Designing a small binder against the ribosomal protein bS6m

The target is the small ribosomal subunit protein bS6m from Malacalcyonacea: MPRYELSLITRTLNNEGLADVLRRVATLVMEKGGVVRKMENLGQQELPYRMRAHNEWHTYGRYFLFDMDIGPTQLPSFEKELKLDTDLIRPRLVKERPKKKVDEVLHCWTSYKKDSS

The binder is a 66-residue miniprotein, and its starting sequence is the first template: DNDDEIEDIIILILLEMALEAYKSGKLSKKDYEEVKEMYRKFKEGKASREEARKVVERLQKKIAKR

Folding the sequences together gives this model.
Amino acid sequence: MPRYELSLITRTLNNEGLADVLRRVATLVMEKGGVVRKMENLGQQELPYRMRAHNEWHTYGRYFLFDMDIGPTQLPSFEKELKLDTDLIRPRLVKERPKKKVDEVLHCWTSYKKDSS
Amino acid sequence: DNDDEIEDIIILILLEMALEAYKSGKLSKKDYEEVKEMYRKFKEGKASREEARKVVERLQKKIAKR
Repeated sequence: MPRYELSLITRTLNNEGLADVLRRVATLVMEKGGVVRKMENLGQQELPYRMRAHNEWHTYGRYFLFDMDIGPTQLPSFEKELKLDTDLIRPRLVKERPKKKVDEVLHCWTSYKKDSS
Repeated sequence: DNDDEIEDIIILILLEMALEAYKSGKLSKKDYEEVKEMYRKFKEGKASREEARKVVERLQKKIAKR
């Protein structure tokens, strides 16, 4: 299964509401036959501009980052269901590329490879 | 603080997802018992976040292979 990075911005919620949102997203990934490898809390932040989602304007949101695997045939339905979640302001899915972690891994290389371009 | 509580919530959810993987046949019974024990220890404050993360990361990787 290909790996993806899922960026989420939740509306302002208490910890119980955040737990519910995170559990719903993780459960949805599993229902689509995928796996959630990691979730990161990036913190509550003022949004760079007011965002409208589900008939409300939001000025603050909490950022999360999921490291996950999901089949590409499931992506359309997964994204559709995320967009319907009223607690999510902005779901964004990016296919994880091998180079995303290259800088963090380079310090462990015992030999450099020439650019293969 | 609120961020500390959220970190615990994340770990608990990831452990819960691993337990669900057993119901789908994506986790062996041996690994399921390991997750159950870590889940209990973490809820009781008897396991660190580092210990719990290591178990989660290893088992989610196994689940991805199945």

Where do the two meet? The site on the target combines a helix, running from about Asn15 to Glu31, with neighbouring strands that carry Val35 to Asn41, Arg62, Phe64 and Asp69. The loop at Gly33 and Gly34 joins helix to strand. The binder covers this surface mainly with its helix 1, and helix 3 adds contacts around the target's Val35 and Arg37. Greasy side chains such as Ile6, Ile10, Ile13 and Leu14 fill the middle of helix 1's face, while Asp3 pairs with the target's Arg62 and Glu16 with its Arg23.

Everything here, structures and outcomes alike, is computed by a structural model; it is plausible but not tested by experiment. Each round puts one or more mutations into the template. A variant predicted to be better becomes the new template; otherwise the template stays.

Would Ile9Val, in helix 1, make the binder better?

Prediction: Probably not; it looks unchanged, and the template stays. Ile9 lies against the target's Asn15 and Ala19, and Val9 keeps only Ala19. Nearby, the binder's Ile6 picks up Asn15 but lets go of Arg62. Valine is slightly smaller and just as greasy, so a small loss offset by a small shift next door may explain the flat result.

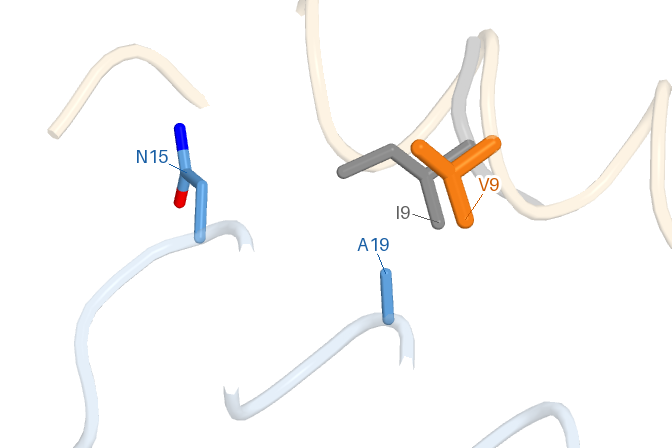
Close-up of Ile9Val, with the old side chain in gray, the new one in orange and the target's Asn15 and Ala19 in blue. Dashes in these pictures mark polar contacts in a single prediction; the text follows the consensus of the predictions, so the two can differ.

Would the Ile13Tyr variant, changed in the middle of helix 1, bind the target less well than the template?

Prediction: Yes, far less well, and the template stays. Ile13 nestles among the target's Leu22, Arg23 and Met39. With Tyr13 the model no longer settles on a trustworthy arrangement, so there are no new contacts to read. The likely reason is size: a bulky aromatic ring with a polar end replaces a compact greasy side chain in a crowded place.

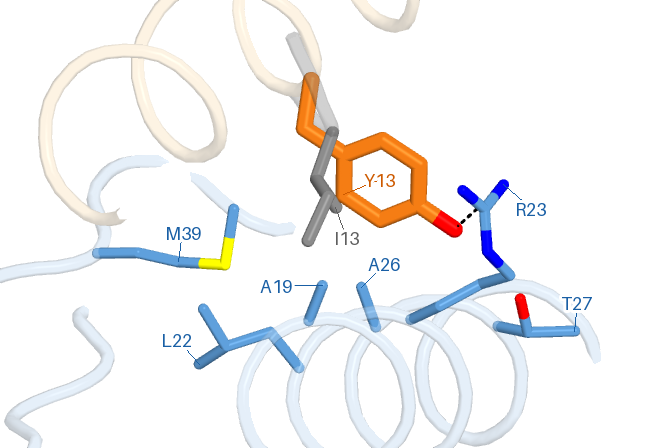
Close-up of Ile13Tyr, with the target's Ala19, Leu22, Arg23, Ala26, Thr27 and Met39.

In a hypothetical where the template acquires Met17Arg, one helical turn further along, which direction would binding move?

Prediction: Downward, most likely, so the template stays. Met17 rests on the target's Ala26 and Met30; Arg17 keeps Met30 and loses Ala26. Both target residues are nonpolar, so a charged side chain probably suits them less than methionine does.

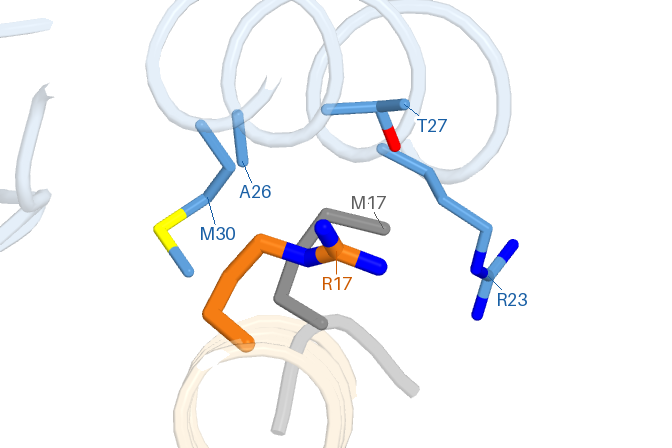
Close-up of Met17Arg, with the target's Arg23, Ala26, Thr27 and Met30.

Would Ile6Leu/Ser24Gln/Ile63Val, two mutations in helix 1 and one in helix 3, make the binder better?

Prediction: Probably, yes, and all three are carried into the new template. Leu6 touches the same target residues as Ile6 did: Leu18, Asn41, Arg62 and Phe64. Val63 keeps the contact with Val35. Ser24 has no steady partner, whereas the side chain of Gln24 hydrogen-bonds to the backbone of the target's Met30. Elsewhere, the binder's Glu7 gains a hydrogen bond to Asn41, Asn2 gains one to Asn15 through its own backbone, and Ile10 reaches Leu22. In exchange, Glu5 and Ile9 let go of Asn15, and Leu14 of Val36. Gln24's longer polar side chain may help, but the mutations came together and none can be credited alone.

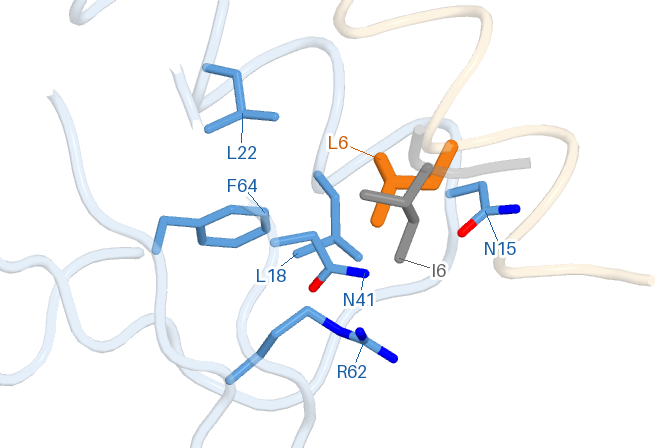
Close-up of Ile6Leu, with the target's Asn15, Leu18, Leu22, Asn41, Arg62 and Phe64.

Would the Lys26Glu variant, changed in the loop after helix 1, bind the target less well than the template?

Prediction: Yes, far less well, and the template stays. The side chain of Lys26 hydrogen-bonds to the backbone of the target's Gly33, and Glu26 finds no steady partner. Other contacts go too: Glu7 with Asn41, Gln24 with the backbone of Met30, and Leu14 with Lys38. The binder's Gln60 gains a hydrogen bond to the backbone of Arg37, which does not seem to make up for them. Reversing the charge is the likely cause.

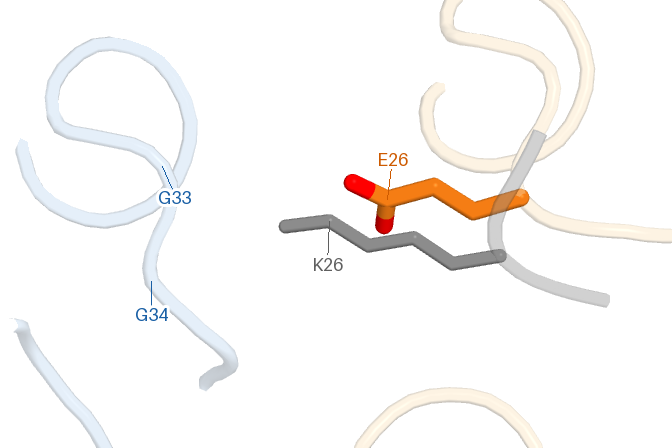
Close-up of Lys26Glu, with the target's Gly33 and Gly34.

In a hypothetical where the template acquires Ala64Tyr, near the end of helix 3, which direction would binding move?

Prediction: Downward, most likely, so the template stays. Ala64 only grazes the target's Val35, Arg37 and Asp69, while Tyr64 presses firmly on Val35 and Arg37. Yet the binder's Gln60 and Val63 both lose Val35, and Leu14 loses Lys38, although Gln60 gains a hydrogen bond to the backbone of Arg37. The large ring probably wins its own contacts by crowding out its neighbours'.

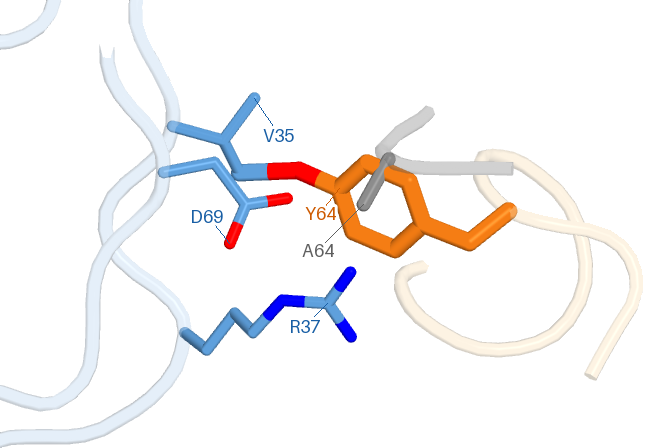
Close-up of Ala64Tyr, with the target's Val35, Arg37 and Asp69.

Would Leu14Phe/Glu20Asn/Glu57Arg, two mutations in helix 1 and one in helix 3, make the binder better?

Prediction: Probably not; it looks far worse, and the template stays. Phe14 spreads over the target's Val36, Arg37, Lys38 and Met39, where Leu14 covers only the last two. Asn20 has a weaker hold on Met30 than Glu20, and Arg57 loses the light touch that Glu57 has on Arg37 and Lys38. Asn2 and Glu5 now lie against Asn15, and Met17 against Val36, but the hydrogen bonds from Glu7 to Asn41, Gln24 to Met30 and Lys26 to Gly33 all vanish. Arg57 sets a positive charge beside two others, a likely handicap, though the three mutations cannot be separated.

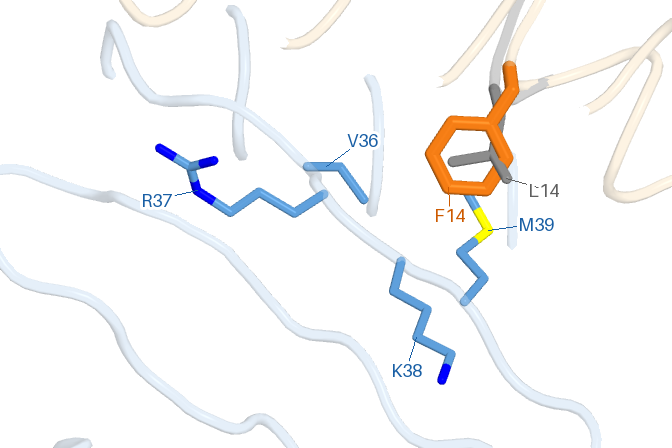
Close-up of Leu14Phe, with the target's Val36, Arg37, Lys38 and Met39.

Would the Lys61Ala variant, changed in helix 3, bind the target less well than the template?

Prediction: No, it would bind better, and Ala61 joins the template. Both Lys61 and Ala61 make only slight contact with the target's Arg37. Around them, the binder's Glu5 settles on Asn15, Ile10 on Asn41 and Ala64 on Asp69. Lysine and arginine are both positively charged, so removing the lysine probably eases a mild repulsion.

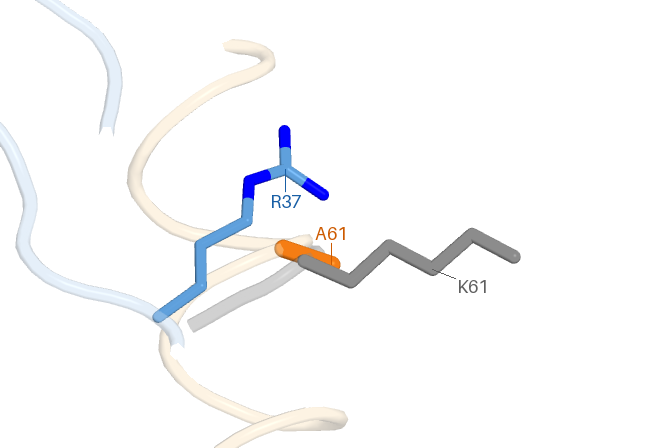
Close-up of Lys61Ala, with the target's Arg37.

In a hypothetical where the template acquires Glu57Gln, in helix 3, which direction would binding move?

Prediction: Downward, most likely, so the template stays. Glu57 lightly touches the target's Arg37 and Lys38, and Gln57 holds neither steadily. The binder's Ala64 also loses Asp69. Glutamine is close to glutamate in size but has no charge, so the missing attraction to two positive residues is the likely reason.

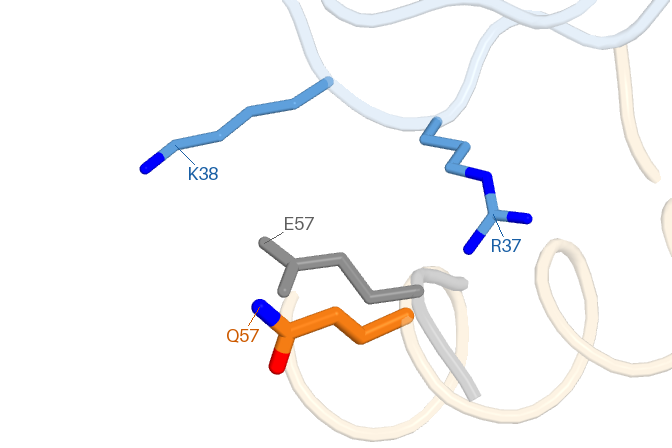
Close-up of Glu57Gln, with the target's Arg37 and Lys38.

Would Leu14Phe/Ala21Ser/Ala61Thr, two mutations in helix 1 and one in helix 3, make the binder better?

Prediction: Probably not; it looks far worse, and the template stays. The whole binder shifts on the target. Phe14 touches Val36, Arg37, Lys38 and Met39, and now also Cys108 and Trp109. Ser21 grazes Met30 just as Ala21 does, while Thr61 loses the slight contact with Arg37. Met17 gains Val36, and the binder's Arg53 and Val56 gain Trp109, but Glu7 loses its hydrogen bond to Asn41, and Ile10 loses both Leu22 and Asn41. The bulkier Phe14 may favour the shift, but the combination leaves that open.

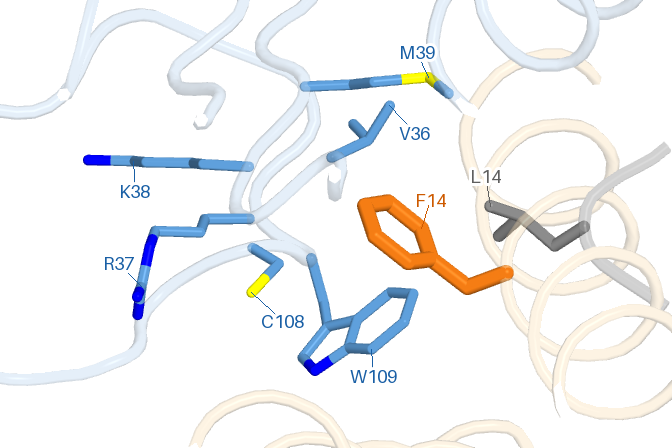
Close-up of Leu14Phe, with the target's Val36, Arg37, Lys38, Met39, Cys108 and Trp109.

Would the Asn2Gly/Ile10Thr/Glu16Met variant, changed in the first loop and twice in helix 1, bind the target less well than the template?

Prediction: Yes, far less well, and the template stays. Gly2 keeps the backbone hydrogen bond to the target's Asn15. Ile10 touches Leu22, Met39 and Asn41, of which Thr10 keeps only Met39. Glu16 forms a salt bridge with Arg23, and Met16 has no steady partner. Leu14 gains Val36, while Asp3 and Glu7 lose their hydrogen bonds to Asn41, and Gln24 loses the backbone of Met30. A smaller, more polar residue at 10 and a missing charge at 16 both plausibly hurt, in shares that cannot be told apart.

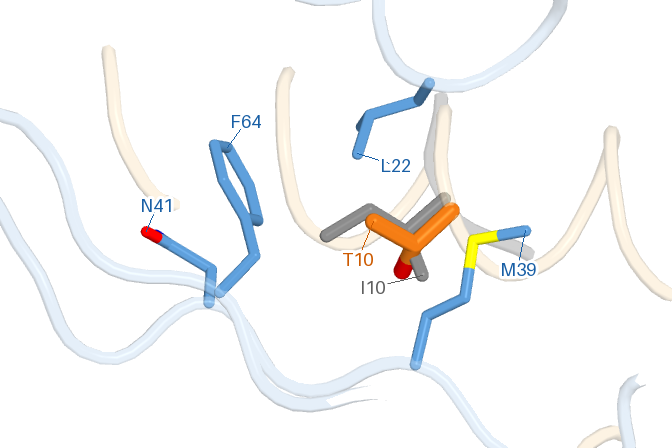
Close-up of Ile10Thr, with the target's Leu22, Met39, Asn41 and Phe64.

In a hypothetical where the template acquires Lys26Arg, in the loop after helix 1, which direction would binding move?

Prediction: Probably nowhere; it stays flat, and the template stays. In the current template Lys26 only brushes the target's Gly33 and Gly34. Arg26 rests on Gly33, and its side chain hydrogen-bonds to the backbone of both glycines. The positive charge is kept, which fits a result that is no worse, but the contacts do not explain why the extra bonding brings no gain.

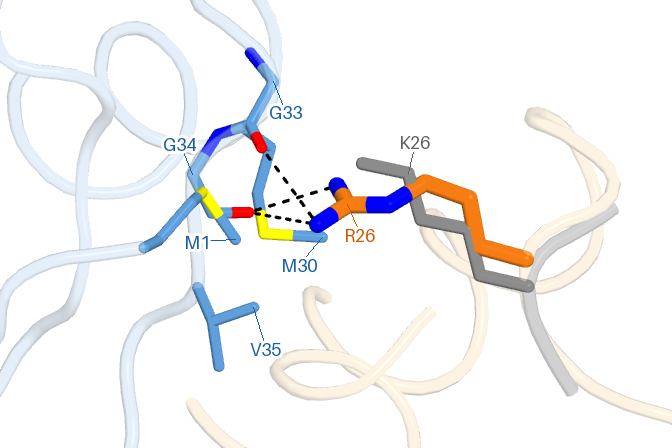
Close-up of Lys26Arg, with the target's Met1, Met30, Gly33, Gly34 and Val35.

Would Glu7His/Leu14Phe/Gln60Val, two mutations in helix 1 and one in helix 3, make the binder better?

Prediction: Probably not; it looks far worse, and the template stays. Glu7 hydrogen-bonds to the target's Asn41, which His7 merely grazes. Phe14 again covers Val36, Arg37, Lys38 and Met39. Val60 keeps Arg37 but loses Val35. Met17 gains Val36, while Ile10 lets go of Asn41 and Ala64 of Asp69. Losing the polar link at Asn41 probably contributes, but no single mutation can be blamed.

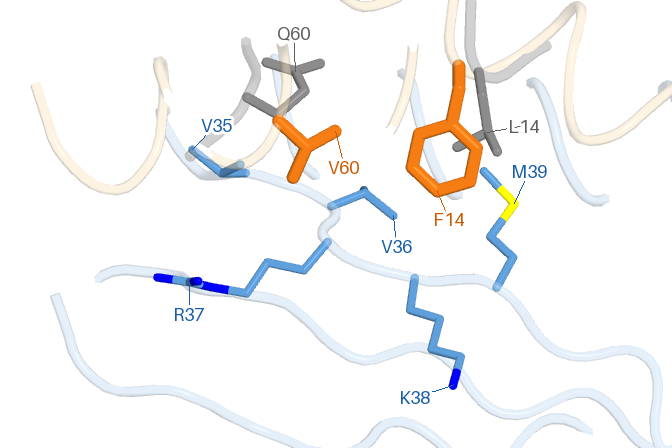
Close-up of Leu14Phe and Gln60Val, with the target's Val35, Val36, Arg37, Lys38 and Met39.

Would the Ala64His variant, changed near the end of helix 3, bind the target less well than the template?

Prediction: Yes, far less well, and the template stays. Ala64 sits on the target's Val35 and Asp69. His64 touches Val35 and Arg37 and hydrogen-bonds to Arg37 and Asp69, so locally it gains. Gln60 also gains a hydrogen bond to the backbone of Arg37. The cost appears elsewhere: Glu7 loses Asn41, Leu14 loses Lys38, and Gln60 loses Val35. As with Tyr64, a larger side chain here probably disturbs the fit around it.

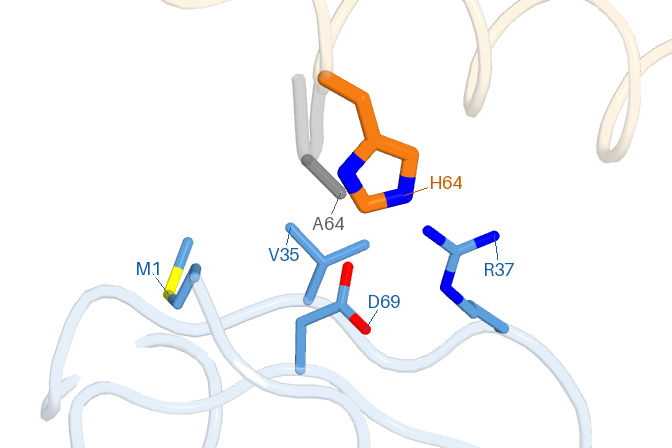
Close-up of Ala64His, with the target's Met1, Val35, Arg37 and Asp69.

In a hypothetical where the template acquires Ala64Glu, at that same position, which direction would binding move?

Prediction: Sharply downward, most likely, so the template stays. Glu64 forms a salt bridge with the target's Arg37 but gives up Val35 and Asp69. Asp3 and Glu7 lose their hydrogen bonds to Asn41, and Ile10 loses Leu22. Size is again the likely problem, and one new salt bridge does not appear to pay for it.

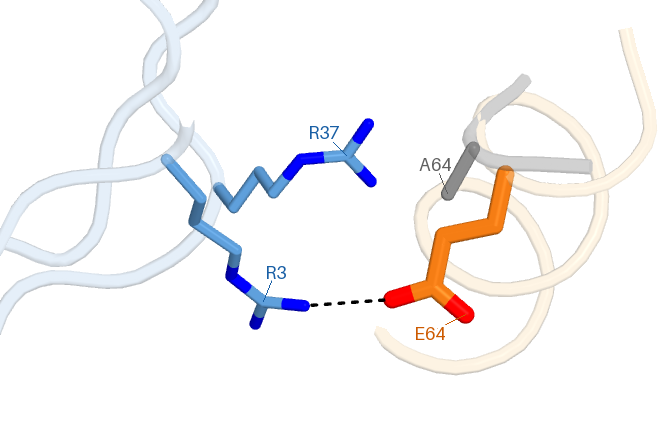
Close-up of Ala64Glu, with the old binder laid onto the new pose and the target's Arg3 and Arg37.

Would Asp3Glu, at the start of helix 1, make the binder better?

Prediction: Probably, yes, and Glu3 joins the template. Asp3 hydrogen-bonds to the target's Asn41 and forms a salt bridge with Arg62, and Glu3 does both as well. The listed contacts therefore do not explain the gain. Glutamate has the same charge on a longer side chain, which may let it meet these partners more comfortably.

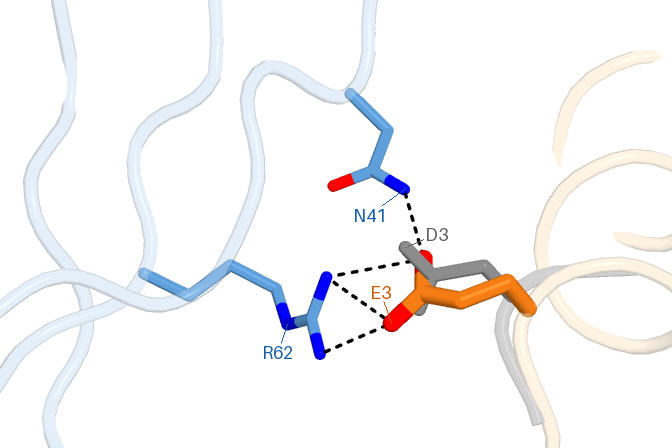
Close-up of Asp3Glu, with the target's Asn41 and Arg62.

Would the Glu3Gly/Val56Ala/Glu57Val variant, changed once in helix 1 and twice in helix 3, bind the target less well than the template?

Prediction: Yes, far less well, and the template stays. Gly3 has no side chain to hold the target's Asn41 or Arg62, so the hydrogen bond and the salt bridge both go. Ala56 loses a slight contact with Arg37. Glu57 lies against Lys38, whereas Val57 only skims Arg37 and Lys38. Ile9 gains Asn15, but Glu7 loses Asn41 and Gln60 loses Val35. Two negative charges vanish from beside positive target residues, a likely reason for the fall, though the mutations came as a set.

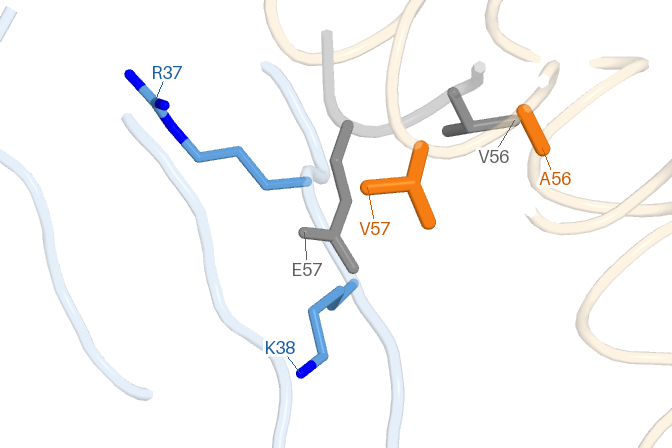
Close-up of Glu57Val and Val56Ala, with the target's Arg37 and Lys38.

The last template is the overall best, predicted to be far better than the start, and it carries Asp3Glu, Ile6Leu, Ser24Gln, Lys61Ala and Ile63Val: DNEDELEDIIILILLEMALEAYKQGKLSKKDYEEVKEMYRKFKEGKASREEARKVVERLQAKVAKR

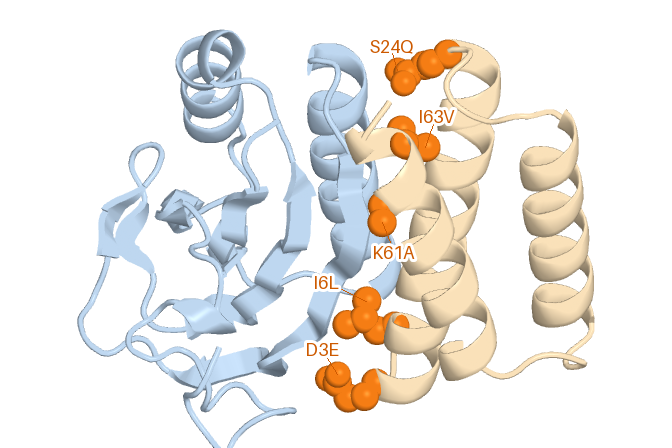
The whole final complex, with the target in pale blue, the binder in pale orange and the side chains that differ from the start as orange spheres.

What, then, does this target want from a binder? The predictions favor a greasy stripe along helix 1, with Leu6, Ile10, Ile13, Leu14 and Met17 facing the target's helix and strands. Position 13 does not accept tyrosine and position 17 is worse with arginine, while position 9 takes valine as readily as isoleucine. Phenylalanine at 14 appears only in combinations that fare far worse, so it is suspect but not proven harmful.

Around that stripe, the predictions favor charges that oppose the target's. Glutamate at 3 faces Arg62 and does better than aspartate. Glutamate at 57 sits near Arg37 and Lys38 and does better than glutamine. Glutamate at 16 pairs with Arg23, though its loss was modelled only alongside other mutations. At 61, near Arg37, alanine does better than lysine. In the loop, position 26 takes lysine or arginine beside Gly33 but not glutamate.

Position 64 is best left as alanine, since tyrosine, histidine and glutamate all do worse there even when they make new contacts of their own. Finally, watch Glu7 and the target's Asn41: once that hydrogen bond appears, every variant predicted to be far worse has lost it. That is a pattern, not a proven cause, but it suggests judging a mutation by what its neighbours keep as well as by what it gains.